Scientist: The target is a cupin domain-containing protein from Eubacteriales: MNYIYGKDLTSALDSEYRVYLCGNLKKPQDLKYIHDEKNEMGISHYRKFTADIPHLHTQALEYNYLISGSSKILILDTGEEFVFEEGSIFVIPPMTKYASKHLADTKILFFKSPGGNDKQLIEVDDKVSKWLSAW

The starting binder is a nanobody, numbered sequentially along its chain: QVQLVESGGGMVQPGGSLRLSCAASGFDFSDFFMSWVRRAPGKGPEWVSVISPNGNGTSYADSVEGRFTISRDNAKNTLYLQMNSLKPEDTALYYCARGLLGYTGVKGYWGQGTQVTVSS

Co-folded model of the target and the binder:
Amino acid sequence: MNYIYGKDLTSALDSEYRVYLCGNLKKPQDLKYIHDEKNEMGISHYRKFTADIPHLHTQALEYNYLISGSSKILILDTGEEFVFEEGSIFVIPPMTKYASKHLADTKILFFKSPGGNDKQLIEVDDKVSKWLSAW
Amino acid sequence: QVQLVESGGGMVQPGGSLRLSCAASGFDFSDFFMSWVRRAPGKGPEWVSVISPNGNGTSYADSVEGRFTISRDNAKNTLYLQMNSLKPEDTALYYCARGLLGYTGVKGYWGQGTQVTVSS
Repeated sequence: MNYIYGKDLTSALDSEYRVYLCGNLKKPQDLKYIHDEKNEMGISHYRKFTADIPHLHTQALEYNYLISGSSKILILDTGEEFVFEEGSIFVIPPMTKYASKHLADTKILFFKSPGGNDKQLIEVDDKVSKWLSAW
Repeated sequence: QVQLVESGGGMVQPGGSLRLSCAASGFDFSDFFMSWVRRAPGKGPEWVSVISPNGNGTSYADSVEGRFTISRDNAKNTLYLQMNSLKPEDTALYYCARGLLGYTGVKGYWGQGTQVTVSS
């Protein structure tokens, strides 16, 4: 039986913007997580408006469930923009270059298969940088 | 004309700390991602850290994560790098760059650098 009690998770998220629930982490995390050699799961909590660093994953299929708040996703190769709100689920395929930004008080449950760090940062032009500077 | 001027480098013993600053002018600083890049003797550029326009998103190279903290003050058009627990392998010329990775080499995108030397 592997588990995390909700009060311990809530307490960890009070001080961290991201807490892993499952995975095989390189660095220790104060909150004990469920060991999983194949997959990675966690929660990101954006207390303030946050633009993520544009990137892609070389291998991982990334599932995202919007627990609360709102996120905008820009697909860099196509220019297509998505706006997701609470209760939405979206899947980012591997090799997808994207930029994202999140309103204050946004929480996302993410699941990556495979787990581990396969993130590659993507340089963007001034137009995308400005898009990321505000909602 | 974009200008980026780094300062705060120096000589420090292993385990020590330094705080780097970068004064920016000639562009709307708060609209851009900003990066720190370093170049050790005889090596190509190594990306160190990046910060989002409003300061809430950050990322670090694995070699410095947990020891370095990037920050910015948009009212002062200034980028910072707090470096703690310094190691000899952190010895490098440190550059402030506009953009996510800062590795393009275009002169209008990064400054002249500030030297950090970690030795006993």

Colleague: The structures and binding effects are all computed rather than measured, so they may be mistaken.

Scientist: The first step is F to R at binder position 33, in CDR1. Is that beneficial, detrimental or neutral?

Colleague: It is predicted to be detrimental. F33 rests against the target's I53, P54 and L132, and with arginine no reliable bound arrangement emerges. Those three residues are nonpolar, so they probably suit an aromatic ring better than a charged group.

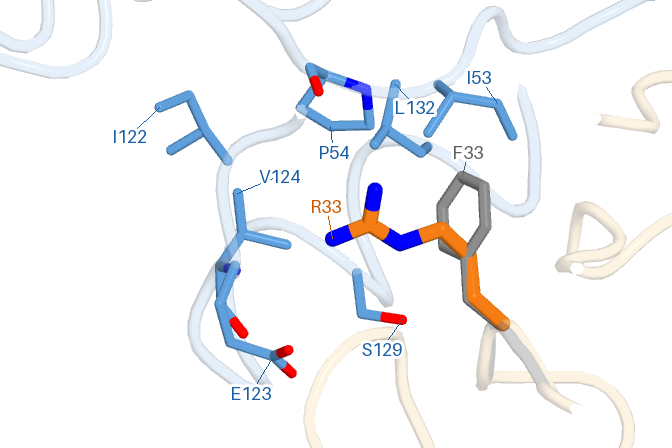
F to R at position 33, overlaid on the earlier pose, with the old side chain gray, the new one orange and target residues, including I53, P54 and L132, blue. Each close-up shows one of several predicted models, with close polar atoms joined by dashes; the description keeps to bonds found in a majority of the models.

Scientist: How does K to L at position 107, in CDR3, affect the bound state?

Colleague: The modelled bound state is essentially unaltered. Neither lysine nor leucine makes lasting contact with the target, which may explain why removing the charge matters so little. K107 stays.

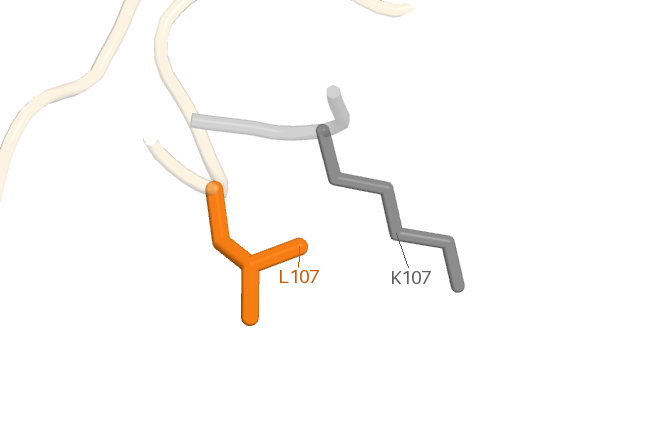
K to L at position 107, with the old binder overlaid on the new pose and no target residue near enough to draw.

Scientist: How does N to T at position 56, in CDR2, alter the interaction?

Colleague: The predicted interaction is diminished. N56 lies against the target's K48 and T50 and hydrogen-bonds to the backbone of its F49. The threonine variant cannot be placed with confidence. Its shorter, branched side chain may not reach that backbone.

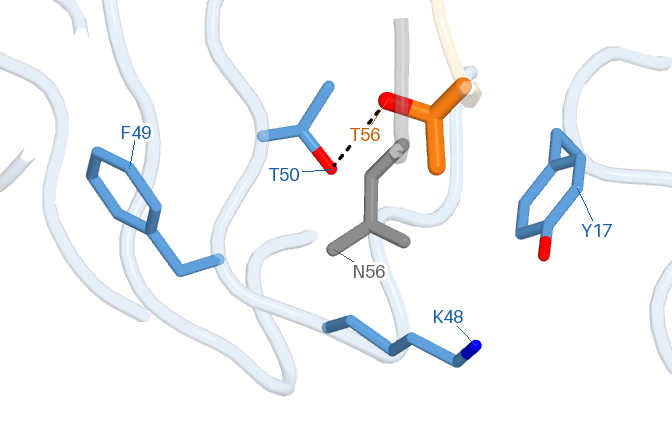
N to T at position 56, beside target Y17, K48, F49 and T50.

Scientist: Should we expect R to F at position 98, in CDR3, to improve the binder?

Colleague: No, expect a decline. R98 forms a salt bridge with the target's D126, and phenylalanine leaves the binding geometry uncertain. A neutral ring cannot replace that charge pairing, which is the likely cost.

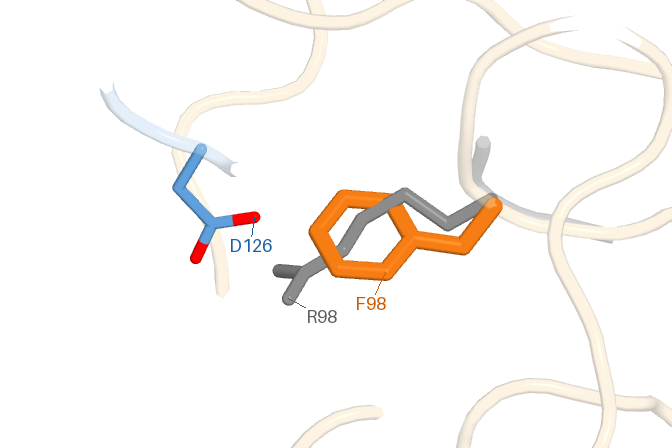
R to F at position 98, overlaid on the earlier pose near target D126.

Scientist: Which label fits N to D at position 56?

Colleague: Detrimental, by prediction, with no dependable pose. Aspartate has nearly the shape of asparagine but carries a negative charge and lacks the amide's hydrogen-bond donor. That suggests the backbone of target F49 needs a donor from this position.

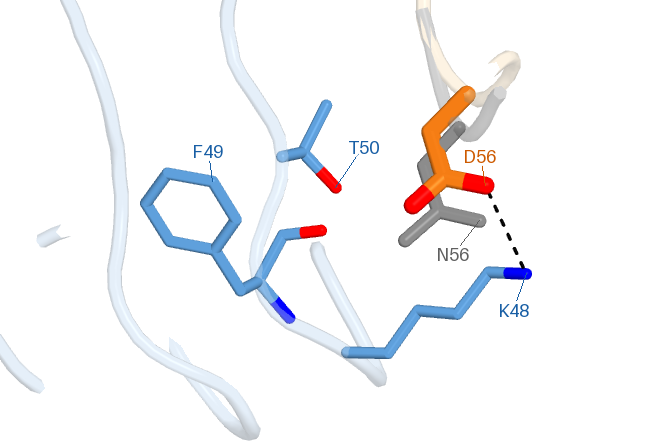
N to D at position 56, beside target K48, F49 and T50.

Scientist: What does F to D at position 33 do to the bound state?

Colleague: It is predicted to destabilise it, and no convincing complex forms in the model. The ring that covers the target's I53, P54 and L132 gives way to a small acid. Both charges now fare poorly here, consistent with a patch that prefers a hydrophobic partner.

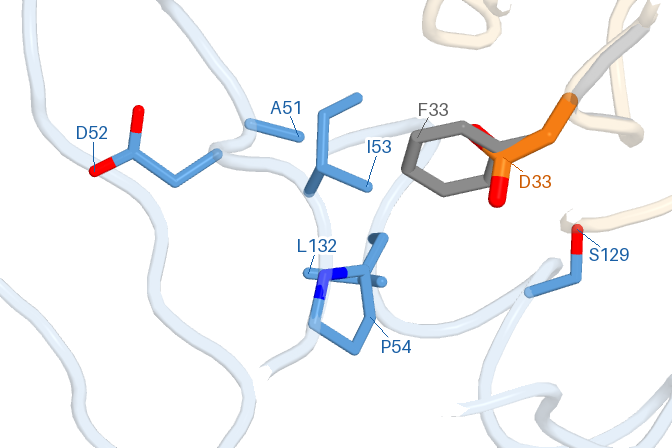
F to D at position 33, overlaid on the earlier pose near target I53, P54 and L132.

Scientist: How does the interaction respond to N to S at position 54, in CDR2?

Colleague: It is computed to weaken. N54 also hydrogen-bonds to the backbone of target F49, and the serine variant has no clear placement. Serine may be too small to maintain useful contact there, at least in this design.

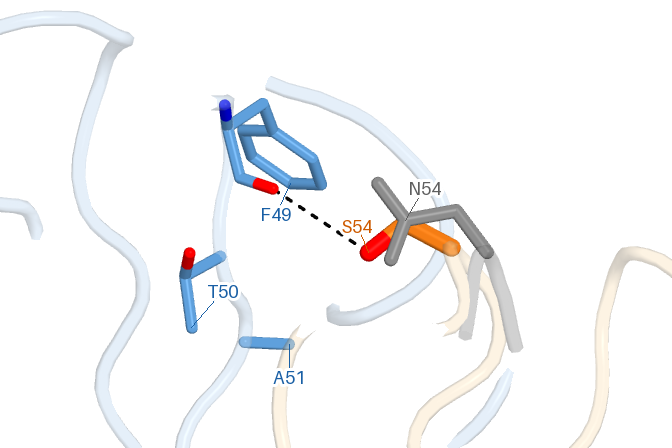
N to S at position 54, beside target F49, T50 and A51.

Scientist: Would V to F at position 50, in CDR2, be an improvement?

Colleague: No, a decline is expected. The binder's V50 sits against the target's I53, whereas phenylalanine yields no trustworthy pose. Both are hydrophobic, so the problem is probably the bulk of the ring.

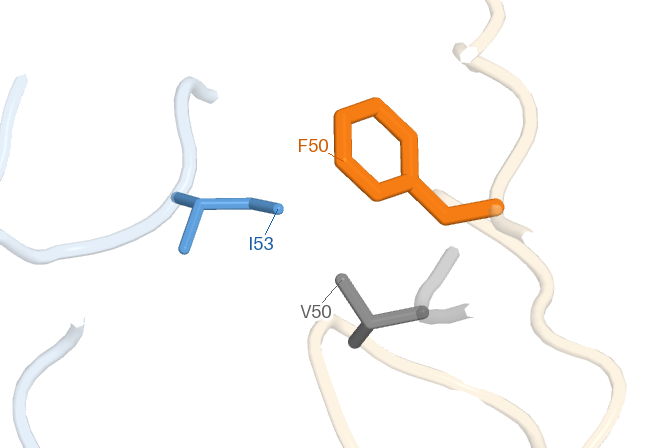
V to F at position 50, beside target I53.

Scientist: How would you label S to Y at position 52, also in CDR2?

Colleague: Detrimental, according to the prediction. The binder's S52 only grazes the target's A51, and with tyrosine the complex is poorly defined. A light contact need not mean spare room, and the large ring may crowd the target.

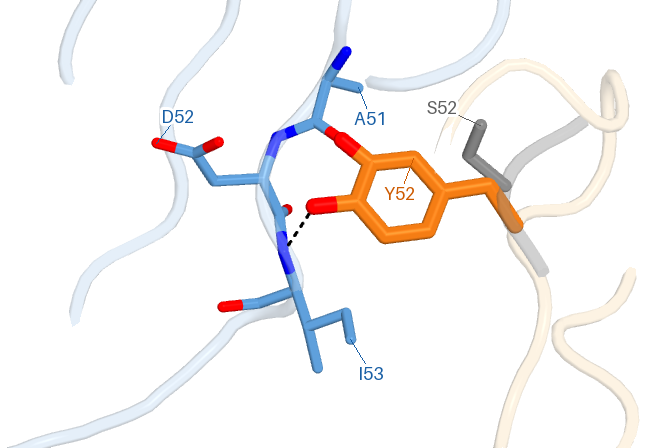
S to Y at position 52, beside target A51, D52 and I53.

Scientist: What is the impact of N to H at position 56 on the bound state?

Colleague: The modelled bound state is destabilised, with no reliable pose to inspect. Histidine can donate a hydrogen bond, but its ring may not present the donor to target F49 as asparagine does. The starting sequence remains the best design so far.

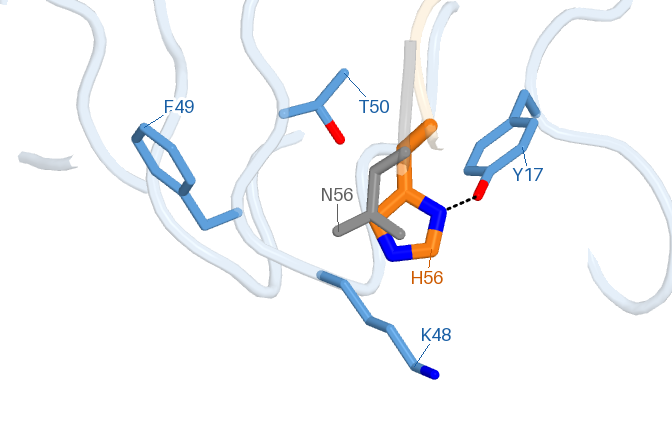
N to H at position 56, beside target Y17, K48, F49 and T50.

Scientist: How does G to S at position 57, in CDR2, change the interaction?

Colleague: The predicted interaction is greatly enhanced. Glycine only brushes the target's T50, A51 and I53, while serine hydrogen-bonds to the backbone of A51 and nestles against I53. Elsewhere, the salt bridge from binder D31 to target K130 is lost. The new anchor probably outweighs that, and replacing a flexible glycine may also steady the loop. This becomes the best design so far.

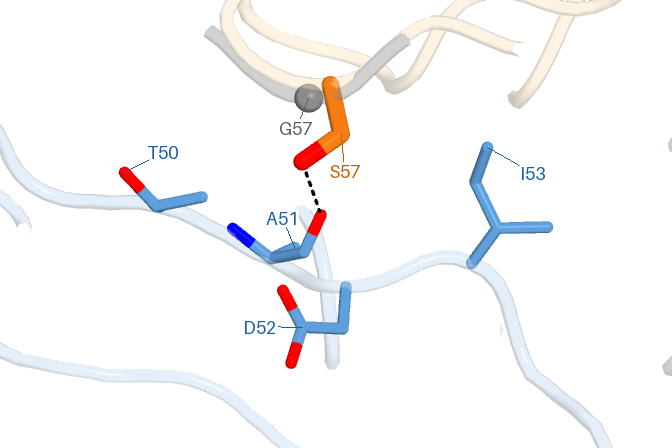
G to S at position 57, beside target T50, A51, D52 and I53.

Scientist: With S57 in place, should R to K at position 98 improve the binder?

Colleague: Yes, improvement is expected, and K98 is carried forward. Lysine keeps the positive charge that phenylalanine lacks and, like arginine, forms a salt bridge with target D126. The contacts do not explain why lysine is preferred over arginine.

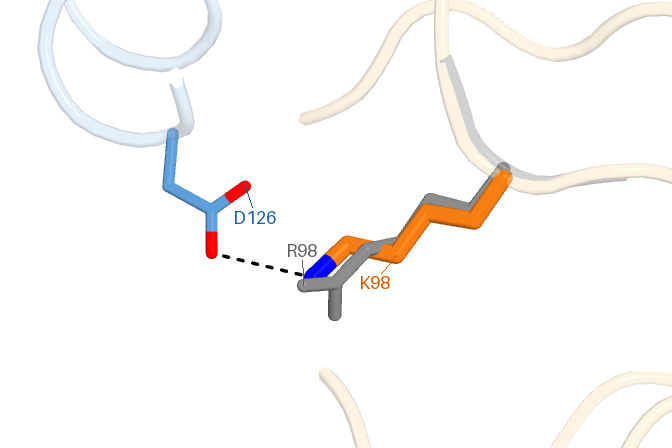
R to K at position 98, beside target D126.

Scientist: Is N to Q at position 56 beneficial, detrimental or neutral?

Colleague: The prediction is detrimental. In the best design so far, N56 bonds to the backbone of target F49 and touches target T50. Glutamine lies against the target's K48 and T50 but loses the hydrogen bond. It has the same amide on a longer arm, so reach appears to matter as well as chemistry. N56 stays.

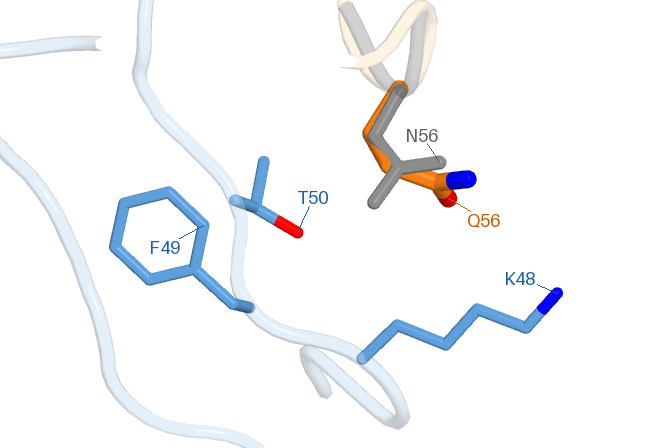
N to Q at position 56, beside target K48, F49 and T50.

Scientist: How does the bound state fare with F to M at position 32, in CDR1?

Colleague: It is predicted to be stabilised. Both side chains lean on the target's D126 and S129. Elsewhere, binder D31 gains a hydrogen bond to target S133, while binder N56 loses its contact with target T50. Flexible methionine may let CDR1 settle more comfortably against this helical part of the target. M32 joins S57 and K98 in the best design so far.

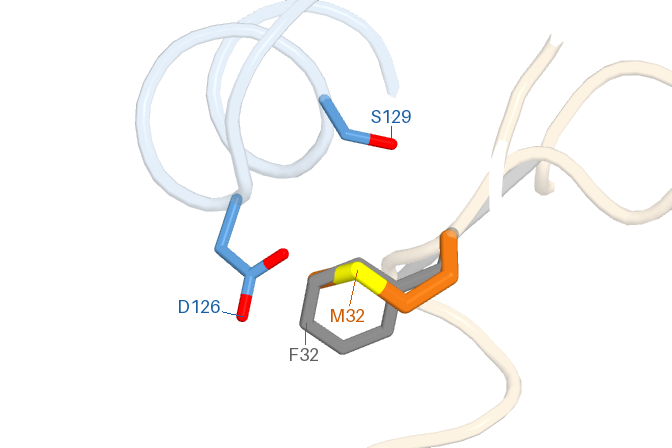
F to M at position 32, beside target D126 and S129.

Scientist: What does S to H at position 57 do to the interaction?

Colleague: The computed interaction is sharply diminished. Histidine still touches the target's I53, adds contact with its T50 and hydrogen-bonds to its D52, but the bond to the A51 backbone is gone. Binder F33 also loses its packing against target S129. The new contacts seem a poor exchange for a small side chain bonded to the backbone, so S57 stays.

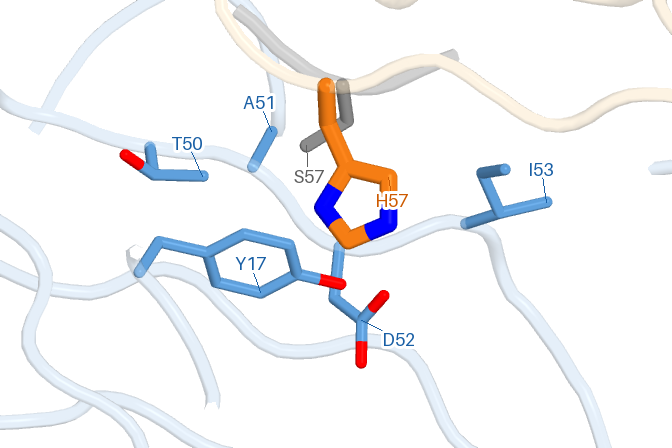
S to H at position 57, beside target T50, A51, D52 and I53.

Scientist: Should we expect a gain from T to S at position 58, in CDR2?

Colleague: No, expect no meaningful change. Either residue only skims the target's I53, so threonine's extra methyl group appears to contribute little. The mutation is not carried forward.

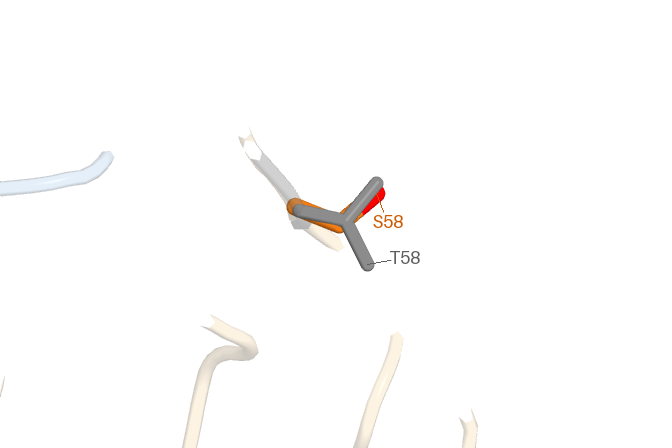
T to S at position 58, with no target residue close enough to draw.

Scientist: Which label applies to L to N at position 100, in CDR3?

Colleague: Neutral, as predicted, although the contacts shift. Leucine lies against the target's I53, P54, L121 and E123, and its backbone hydrogen-bonds to E123. Asparagine still touches E123 but bonds to the backbone of target I122 and V124. Binder T104 gains contact with E123, while binder L101 loses its backbone hydrogen bond to it. The new polar contacts may roughly offset what is lost. L100 is retained.

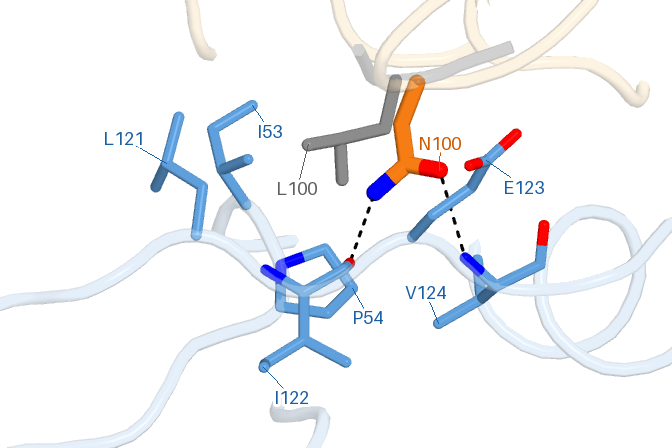
L to N at position 100, among target I53, P54, L121, I122, E123 and V124.

Scientist: How would you characterise the effect of N to T at position 54 on the bound state?

Colleague: Its predicted stability is about the same, so N54 stays. Threonine trades the hydrogen bond to the backbone of target F49 for packing against that residue, and binder N56 regains contact with target T50. The bond from position 54 therefore seems replaceable. Threonine's methyl may supply contact that serine cannot, but the serine step uses an earlier design, so the comparison is loose.

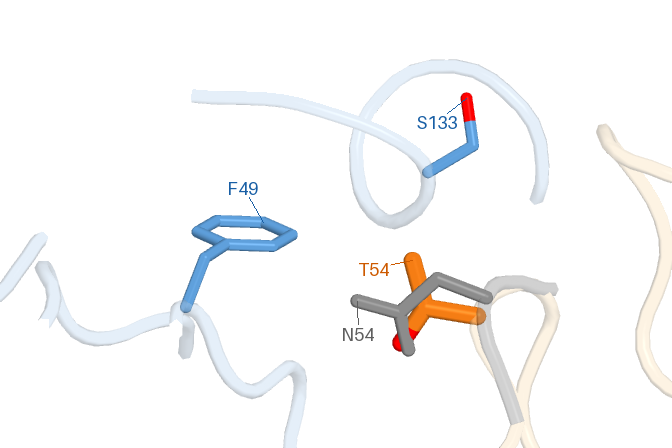
N to T at position 54, beside target F49 and S133.

Scientist: Which design ranks best overall?

Colleague: The one combining G to S at position 57, R to K at position 98 and F to M at position 32. It is predicted to be far better than the start, with a confidently modelled interface: QVQLVESGGGMVQPGGSLRLSCAASGFDFSDMFMSWVRRAPGKGPEWVSVISPNGNSTSYADSVEGRFTISRDNAKNTLYLQMNSLKPEDTALYYCAKGLLGYTGVKGYWGQGTQVTVSS

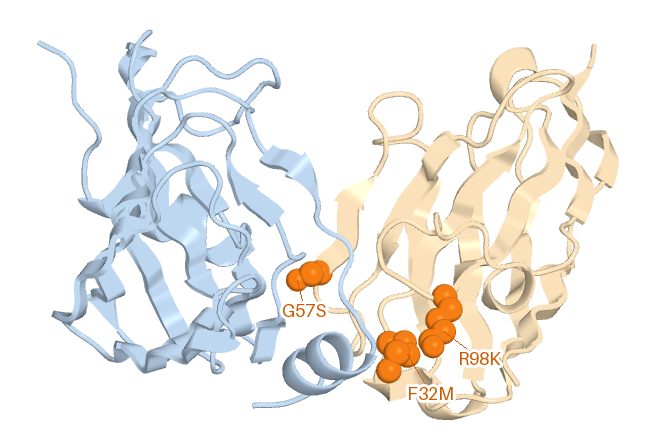
The final complex, with the target pale blue, the binder pale orange and the side chains that differ from the start as orange spheres.

Scientist: What does this target want from a binder?

Colleague: The predictions favor compact polar side chains in CDR2 that reach the backbone of the target's strands. Serine at 57 bonds to target A51 and brings the largest gain. Asparagine at 56 bonds to target F49 and outranks threonine, aspartate, histidine and glutamine. Position 54 accepts asparagine or threonine in the final design.

They also favor hydrophobic cover for the target's I53, P54, L121 and L132. The binder supplies it through F33, V50 and L100, along with W47 and L101, which these steps never vary. Position 100 also tolerates an asparagine that bonds to the target backbone.

At the target's helical surface, they favor methionine over phenylalanine at binder position 32, and a positive charge at 98, preferably lysine, facing target D126. Binder D31 adds hydrogen bonds to target S129 and S133, and framework E65 pairs with K27 in a target loop, though neither residue's contribution is isolated.

The changes to avoid, on these predictions, are a charge at binder position 33, bulky rings at 50, 52 or 57, an aromatic in place of the charge at 98, replacement of N56 and, at least in the starting design, serine at 54.